Student: The target is the sporulation protein YabP from Proteinivoraceae: MSLEKQRENKEHKLVLTNQKKLEITGIEEVDSFNQEEIILVTFDNDLLAIKGEDLNVKNLSTDVGKVSIEGTVYEIIYAADKDSGKKGKGIIGKLFR

The starting binder is an antibody Fv: VH: QVQLVQSGAEVKKPGSSVKVSCKASGGRSRPYNISWVRQAPGQGLEWMGWIFSFTGTTNYAQKFQGRVIITADESSNTAYMELNSLKSEDTAVYYCAKIRLISSGDDNPKLAILFIIWGQGTMVTVSS VL: DIVLTQTPLSLPVSLGDQASISCRSSQSLLDSNGNPGFHWYLQKPGQSPKLLIYKVSNRYSGVPDRFSGSGSGTDFTLKISRVEAEDLGVYFCSQSVSTDDVTFGAGTKLELK

Computed backbone of the complex, before any changes:
């Protein structure tokens, strides 16, 4: 039996089923939401935008960092938080609005 | 280690307006989602509204709809609460608080609000 | 409008006592897991409120395990197993079963004798 590597409990994963059900781990918080856009913050403080139609947050467990989203998902976009500093903040805000 | 630092105490006359600021410092550079809650002397807490500072989306408690304006300045990481047409019953300490969205139940919408970090409070006194 | 009614409004205690604070909601706060958007905040004398318990029974970071929350539906309870001086202040229950409607109870003042 080989020595198994330790696994981080804060793994970040996305599982999108049929473009309709999105399950995400490694989420620190929900930044904002509406039926066309949900903006999430990862444990690494990166922004994650989910764009689509009829989006709804069905479950959010902040203790374990899980979120479940239903609706039609069109885009999944990452942006680094360090890129949202003085120079990047305006660009990221425009991109996600 | 984020802190919310509010502007200083104000004394206002009835019919005027007040604008209280709430600057977030420390932590990450991205602006924070902020709620405003007030407390009249010797009384309980009363939610006024919130803002998603990144998008500018606001939601106001029904009692304050039409009198309160909540805004945010992304560049300075500062939220503002403006209360118009002040009355003596608006005398209170006004708090800002960083909100965190959590699951609230099985009904749609599925999100609720926690106030996880609070500013020091701003006393607003309305007297003639 | 969801109204939260706290009892008692004043709770005199001695240090080391167990304390129990009740909060009743005018509407059932349903959640399929029994953990609706019902919370407790503590405001110590001269300080801002601070989150204590969220979703009925979850202690927020840094909250001692002598604090426990329980309840379901319309009836919720905060218990302190052994009151310490730092626990004195006003306890507020709160509900936020949606982002559109946040309400607080009137508060329970935990005070010495």
């Amino acid at each position: 039996m080989s020595l198994e590597k330790q696994r981080e409990n804060k793994e970040h994963k996305l599982v999108l089923t049929n473009q309709k059900k999105l399950e995400i781990t490694g989420i620190e918080e929900v930044d904002s939401f509406n039926q066309e856009e949900i903006i999430l913050v990862t444990f690494d403080n990166d922004l994650l935008a989910i764009k689509g139609e009829d989006l709804n947050v069905k479950n959010l467990s902040t203790d374990v960092g899980k979120v479940s989203i239903e609706g039609t998902v069109y885009e999944i976009i990452y942006a680094a938080d360090k890129d949202s500093g003085k120079k990047g903040k305006g660009i990221i805000g425009k991109l996600f609005r | 280690q984020v802190q919310l630092v509010q502007s200083g105490a104000e004394v206002k006359k009835p019919g005027s307006s007040v604008k209280v600021s709430c600057k977030a410092s420390g932590g990450r550079s991205r602006p924070y989602n902020i709620s405003w809650v007030r407390q009249a002397p010797g009384q309980g807490l009363e939610w006024m509204g919130w803002i998603f500072s990144f998008t500018g989306t606001t939601n106001y408690a029904q009692k304050f709809q039409g009198r309160v304006i909540i805004t945010a300045d992304e560049s300075s990481n500062t939220a503002y609460m403006e209360l118009n047409s002040l009355k003596s019953e608006d005398t209170a300490v006004y708090y800002c608080a960083k909100i965190r969205l959590i699951s609230s139940g099985d009904d749609n919408p599925k999100l609720a609000i926690l106030f996880i970090i609070w500013g020091q409070g701003t006393m607003v006194t309305v007297s003639s | 409008d969801i109204v939260l009614t706290q009892t008692p409004l004043s709770l005199p205690v001695s240090l080391g006592d167990q304390a129990s604070i009740s909060c009743r909601s005018s509407q059932s706060l349903l959640d399929s897991n029994g953990n609706p958007g019902f919370h407790w905040y503590l405001q110590k004398p001269g300080q801002s409120p601070k989150l204590l318990i969220y979703k009925v029974s979850n202690r927020y970071s840094g909250v001692p395990d002598r604090f426990s929350g329980s309840g379901s539906g319309t009836d919720f309870t905060l218990k302190i197993s052994r009151v310490e001086a730092e626990d004195l202040g006003v306890y507020f229950c709160s509900q936020s079963v949606s982002t559109d409607d946040v309400t607080f109870g009137a508060g329970t003042k935990l005070e010495l004798k």

How does it sit?

Tutor: Every structure and outcome here is computed, with no experimental check. H: and L: mark the antibody's heavy and light chains, each numbered sequentially; unprefixed residues are the target's.

The heavy chain makes most of the contacts. H:R28, H:R30 and H:K98 form salt bridges with E29, and H:R100 with E28. In CDR-H2, H:F52 rests on S32 and F33, while H:F54 lies against I39, L47 and residues near the target's C terminus. H:L101, H:L111 and L:T99 also gather around F33.

Student: Does H:P31S compromise recognition of the target?

Tutor: No, predicted recognition is unaffected. The CDR-H1 proline has no stable contact, whereas serine touches E29 and hydrogen-bonds to D31. But the pose shifts, and H:R30 loses E29 and V41 while gaining a bond to the N45 backbone. The exchanges seem to cancel, so proline stays.

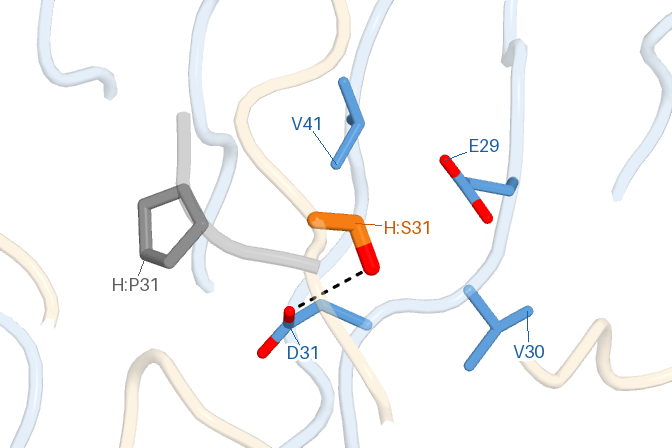
H:P31S near E29 and D31, with the old binder laid onto the new pose, the old side chain gray, the new one orange and target residues blue. In every panel, a dashed line is a polar contact in that particular model; a bond that most other predictions lack is treated as absent in the text.

Student: So if I introduce H:K110Q, does binding go down?

Tutor: No, it holds steady in the prediction. Neither side chain keeps hold of the target from this CDR-H3 position, so the charge probably matters little. Neighboring H:P109 picks up K58, but the mutation is not kept.

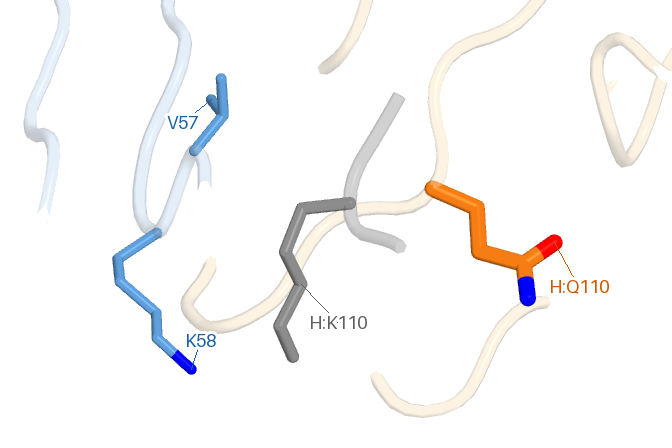
H:K110Q with target residues V57 and K58.

Student: Is binding diminished in the L:T99S variant?

Tutor: No, modelled binding is undiminished. Threonine in CDR-L3 leans on F33, while serine, a methyl group smaller, only grazes it. H:L111 gains contact with V30. The threonine contact looks dispensable, though there is no advantage in trimming it, and it stays.

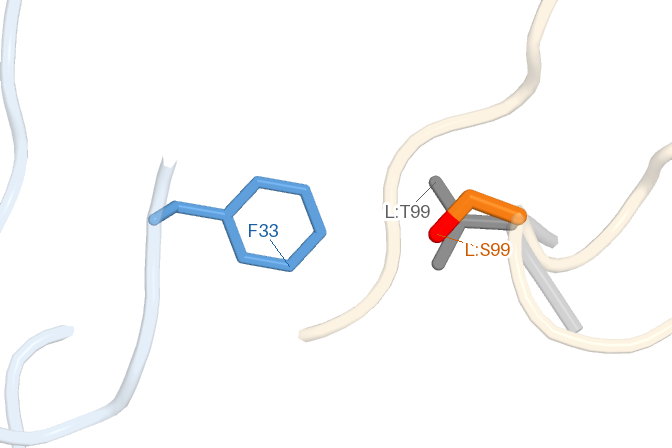
L:T99S beside target residue F33.

Student: Does H:L101H compromise recognition?

Tutor: No, computed recognition is about the same. Histidine keeps this CDR-H3 leucine's contacts with V30 and F33 and adds a hydrogen bond to the V30 backbone. Elsewhere, H:F52 loses F33 and H:R30 loses its bridge to E29. A polar ring evidently fits without any net gain, so leucine remains.

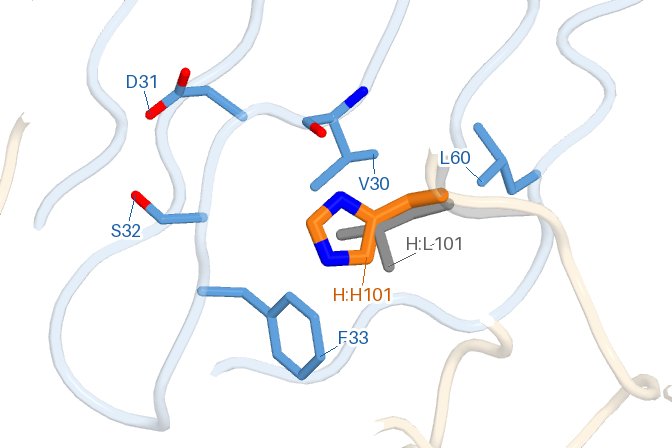
H:L101H among target residues V30, F33 and L60.

Student: If I reverse a charge with H:K98E, does binding go down?

Tutor: No, it is predicted to hold steady. The CDR-H3 lysine's bridge to E29 disappears, as does that of H:R100 to E28. The pose shifts, however: H:F54 trades F96 for I91 and L95, and H:E74 reaches I92. Those contacts may compensate, or the bridges may be worth little. The working design is unchanged.

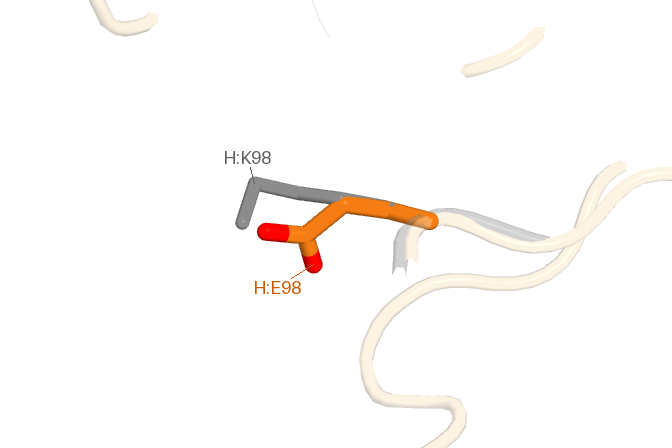
H:K98E, with the old binder laid onto the new pose and no target residue near enough to draw.

Student: Is binding diminished in the H:T55L variant?

Tutor: No; predicted binding is enhanced. Threonine in CDR-H2 only brushes S32 and I39, but leucine nestles against both, plus F33 and E37. A larger nonpolar side chain plausibly covers this patch better. H:T57 gains a hydrogen bond to N34 and CDR-H3 reaches K58, while H:R30 and H:R100 lose salt bridges. This becomes the working design.

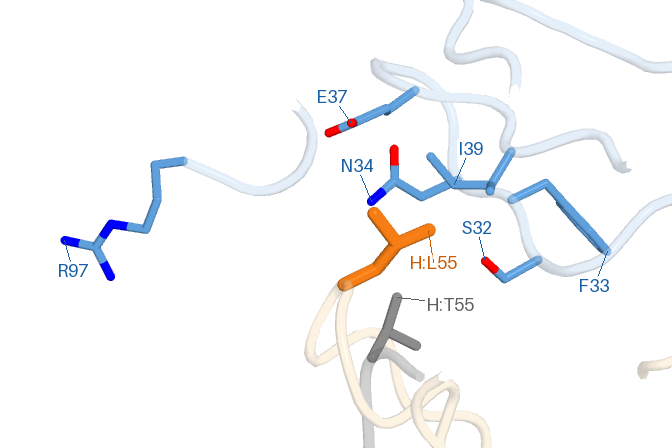
H:T55L against target residues S32, F33, E37 and I39.

Student: Does H:F54Y/H:T57E/H:S103M compromise recognition?

Tutor: No, modelled recognition improves. H:Y54 keeps the phenylalanine's contact with F96 and adds L47. H:E57 gives up the threonine's hydrogen bond and hardly reaches N34. In CDR-H3, serine's bond to the L60 backbone goes, but methionine stretches along V57, N59 and L60. The loop also lets go of K58. Broader nonpolar contact may explain the gain, though no single mutation can be credited. All three enter the working design.

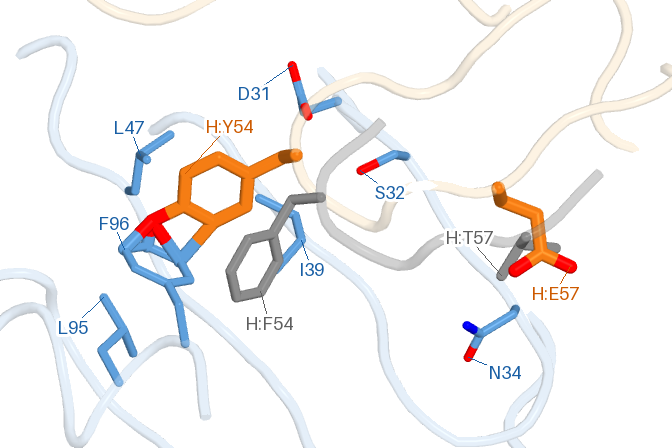
The H:F54Y/H:T57E part of the variant, with target residues N34, I39, L47 and F96.

Student: So if I introduce H:F52S, does binding go down?

Tutor: Yes, it drops sharply in the prediction. Phenylalanine covers S32 and F33, whereas serine scarcely meets S32 and misses F33. Removing the ring probably leaves a gap that new polar links, H:S53 to D31 and H:R28 to D81, cannot make up for. Phenylalanine stays.

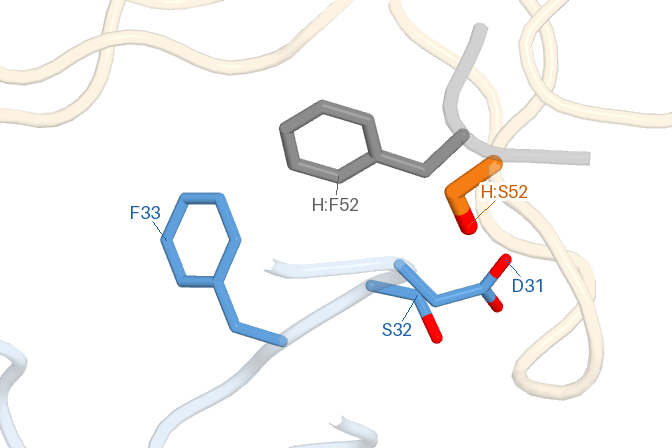
H:F52S with target residues D31, S32 and F33.

Student: Is binding diminished in the H:S29D/H:E57R/H:M103D variant?

Tutor: Yes, computed binding is diminished. The pose shifts. In CDR-H1, H:S29 only skims K82 and D83, while aspartate meets G90 and bonds to the I91 backbone. H:R57 bonds to the F33 backbone. H:D103 keeps L60 and bonds to T62, but lacks methionine's reach to V57 and N59. H:R30 also loses a bridge to D31. Charge beside a nonpolar patch may be costly, but the three effects cannot be separated, and none of the mutations is kept.

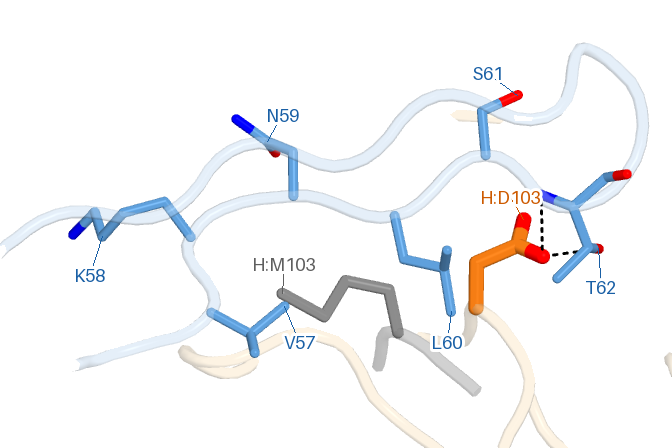
The H:M103D part of the variant, with target residues V57, N59, L60 and T62.

Student: Does H:F52H/H:E57R/H:M103S compromise recognition?

Tutor: Yes, predicted recognition is severely compromised. No reliable binding arrangement emerges, so I cannot describe new contacts. The variant replaces the phenylalanine on S32 and F33, the glutamate near N34 and the methionine along V57, N59 and L60. Given H:F52S, losing phenylalanine is a reasonable suspect, though histidine is not tested alone. The working design stands.

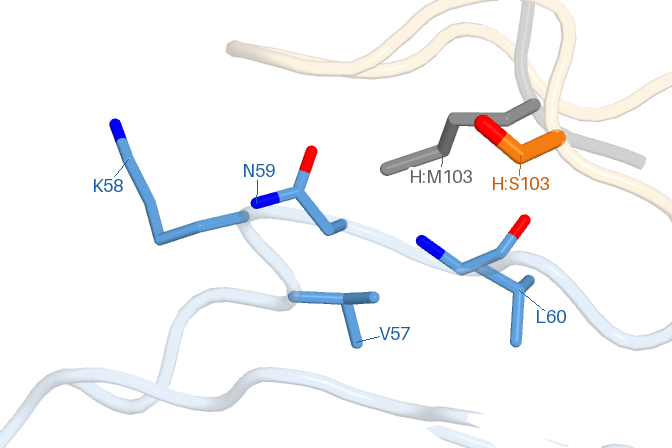
The H:M103S part of the variant, with target residues V57, N59 and L60.

Student: If I introduce H:L55D, does binding go down?

Tutor: Yes, modelled binding drops steeply, and the complex has no trustworthy pose. Leucine lies against S32, F33, E37 and I39. Aspartate is similar in shape, but would put a negative charge against nonpolar side chains and near acidic E37. That suggests the site needs leucine's hydrophobic character, and leucine stays.

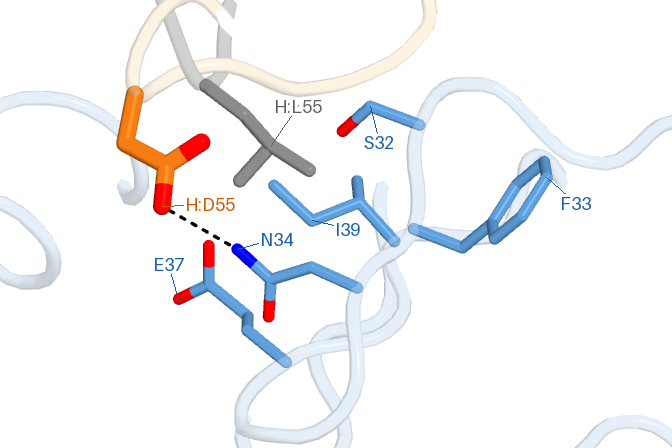
H:L55D with target residues S32, F33, E37 and I39.

Student: Is binding diminished in the H:Y54F/H:L55T/H:R100V variant?

Tutor: Yes, it is predicted to be greatly diminished. The pose shifts, H:F54 holds L47 but not F96, and H:T55 has no lasting contact. In CDR-H3, valine gives up arginine's salt bridge and backbone bond to E28, settling on V30 and F33 instead. Undoing the helpful H:T55L probably contributes, but the other mutations may too. None is carried forward.

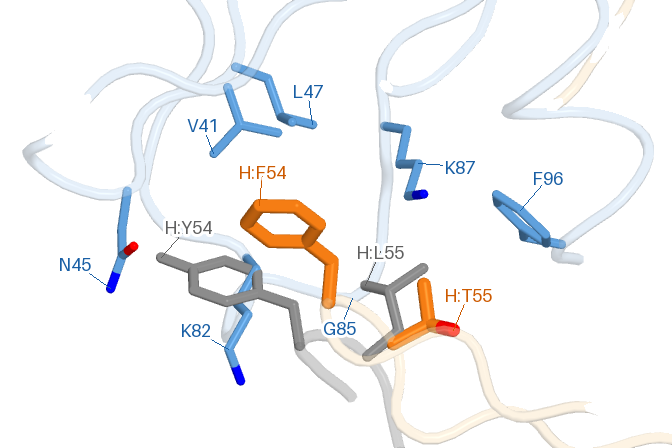
The H:Y54F/H:L55T part of the variant, with the old binder laid onto the new pose, near target residues V41, L47 and F96.

Student: Does H:P109D compromise recognition?

Tutor: Yes, recognition is compromised in the prediction. Proline only just touches K58, and aspartate makes similarly faint contact with V57 and K58, forming no salt bridge. H:M103 loses V57, while H:R28 and H:R30 gain contacts. These changes do not clearly explain the decline; perhaps proline's rigidity helps shape CDR-H3. It stays.

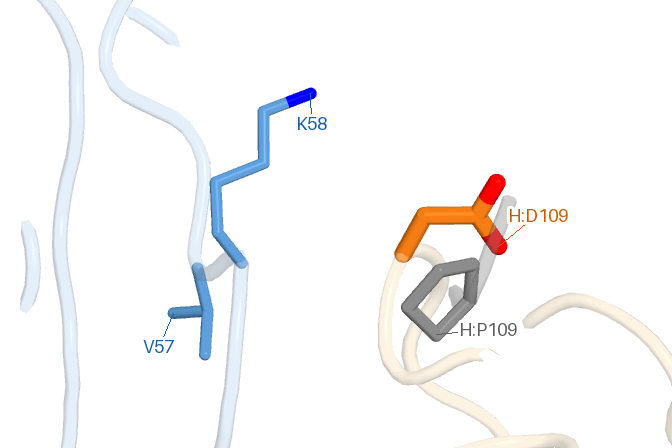
H:P109D near target residues V57 and K58.

Student: So if I introduce H:N33S, does binding go down?

Tutor: No, predicted binding goes up. The CDR-H1 asparagine bonds to both the backbone and the side chain of D31, and serine keeps only the backbone bond. However, H:R28 now forms a salt bridge with D31, and H:S29 hydrogen-bonds to D81, although H:M103 slips off V57 and N59. The smaller residue may let the loop settle more favorably. It joins the working design.

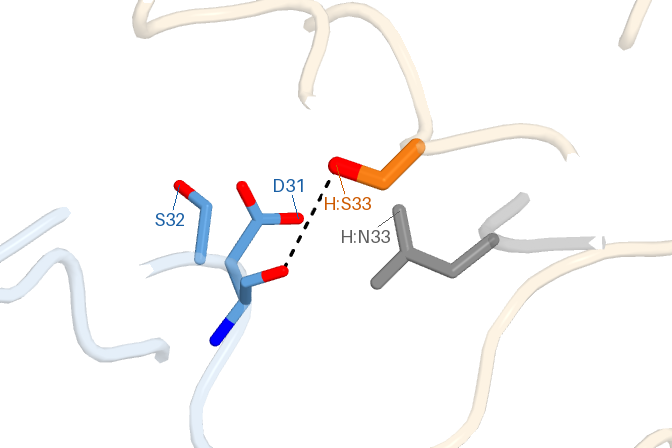
H:N33S beside target residues D31 and S32.

Student: Is binding diminished in the H:F52E variant?

Tutor: Yes, computed binding is much diminished. Glutamate still touches S32 but loses F33. H:S29 also loses its backbone bond to D81, and H:E57 leaves N34. As with serine, H:S53 gains a bond to D31 without rescuing the design. Both substitutions point to the value of a nonpolar ring against F33, so phenylalanine is retained.

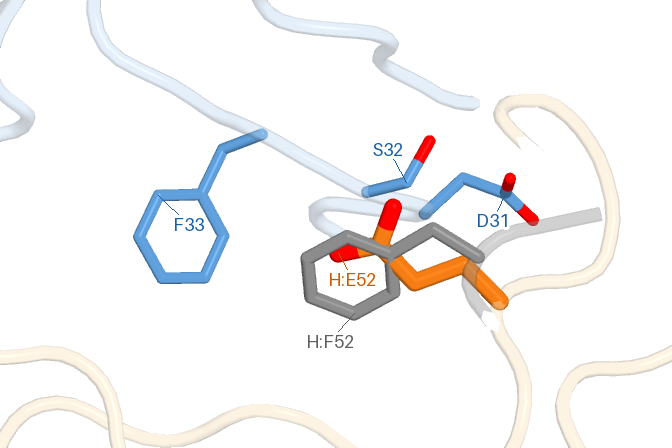
H:F52E with target residues D31, S32 and F33.

Student: Which design comes out best overall?

Tutor: The one carrying H:N33S/H:F54Y/H:T55L/H:T57E/H:S103M. It is predicted to bind far better than the start, with a confidently modelled interface: VH: QVQLVQSGAEVKKPGSSVKVSCKASGGRSRPYSISWVRQAPGQGLEWMGWIFSYLGETNYAQKFQGRVIITADESSNTAYMELNSLKSEDTAVYYCAKIRLIMSGDDNPKLAILFIIWGQGTMVTVSS VL: DIVLTQTPLSLPVSLGDQASISCRSSQSLLDSNGNPGFHWYLQKPGQSPKLLIYKVSNRYSGVPDRFSGSGSGTDFTLKISRVEAEDLGVYFCSQSVSTDDVTFGAGTKLELK

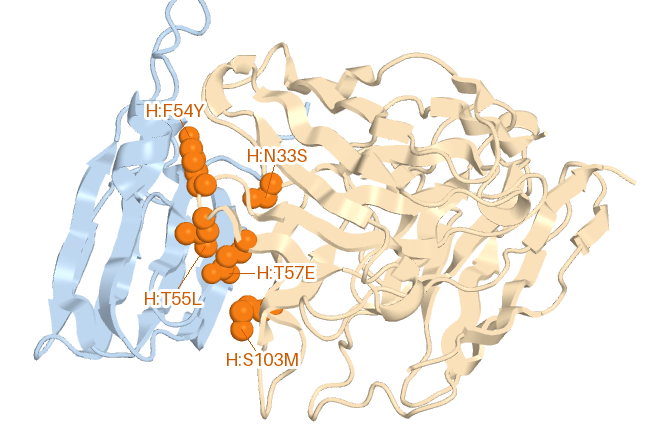
The whole final complex, with the target pale blue, the binder pale orange and side chains that differ from the start as orange spheres.

Student: What does this target want from a binder?

Tutor: The predictions favor close nonpolar packing around F33 and I39. The strongest evidence is for phenylalanine at H:52 and leucine at H:55. H:L101 and H:L111 complete the surface around F33, although histidine is tolerated at H:101. H:Y54 on I39 and L47, H:E57 at N34 and H:M103 on L60 are supported only as a group.

Along the acidic stretch, the predictions favor a small serine at H:33 bonding to the D31 backbone, accompanied by H:R28 pairing with E29 and D31, and H:S29 with D81. Individual salt bridges are a weaker guide, since the one from H:K98 can go at no net cost.

They argue against small polar or acidic residues at H:52, aspartate at H:55 or H:109, and giving up nonpolar contact merely to add hydrogen bonds.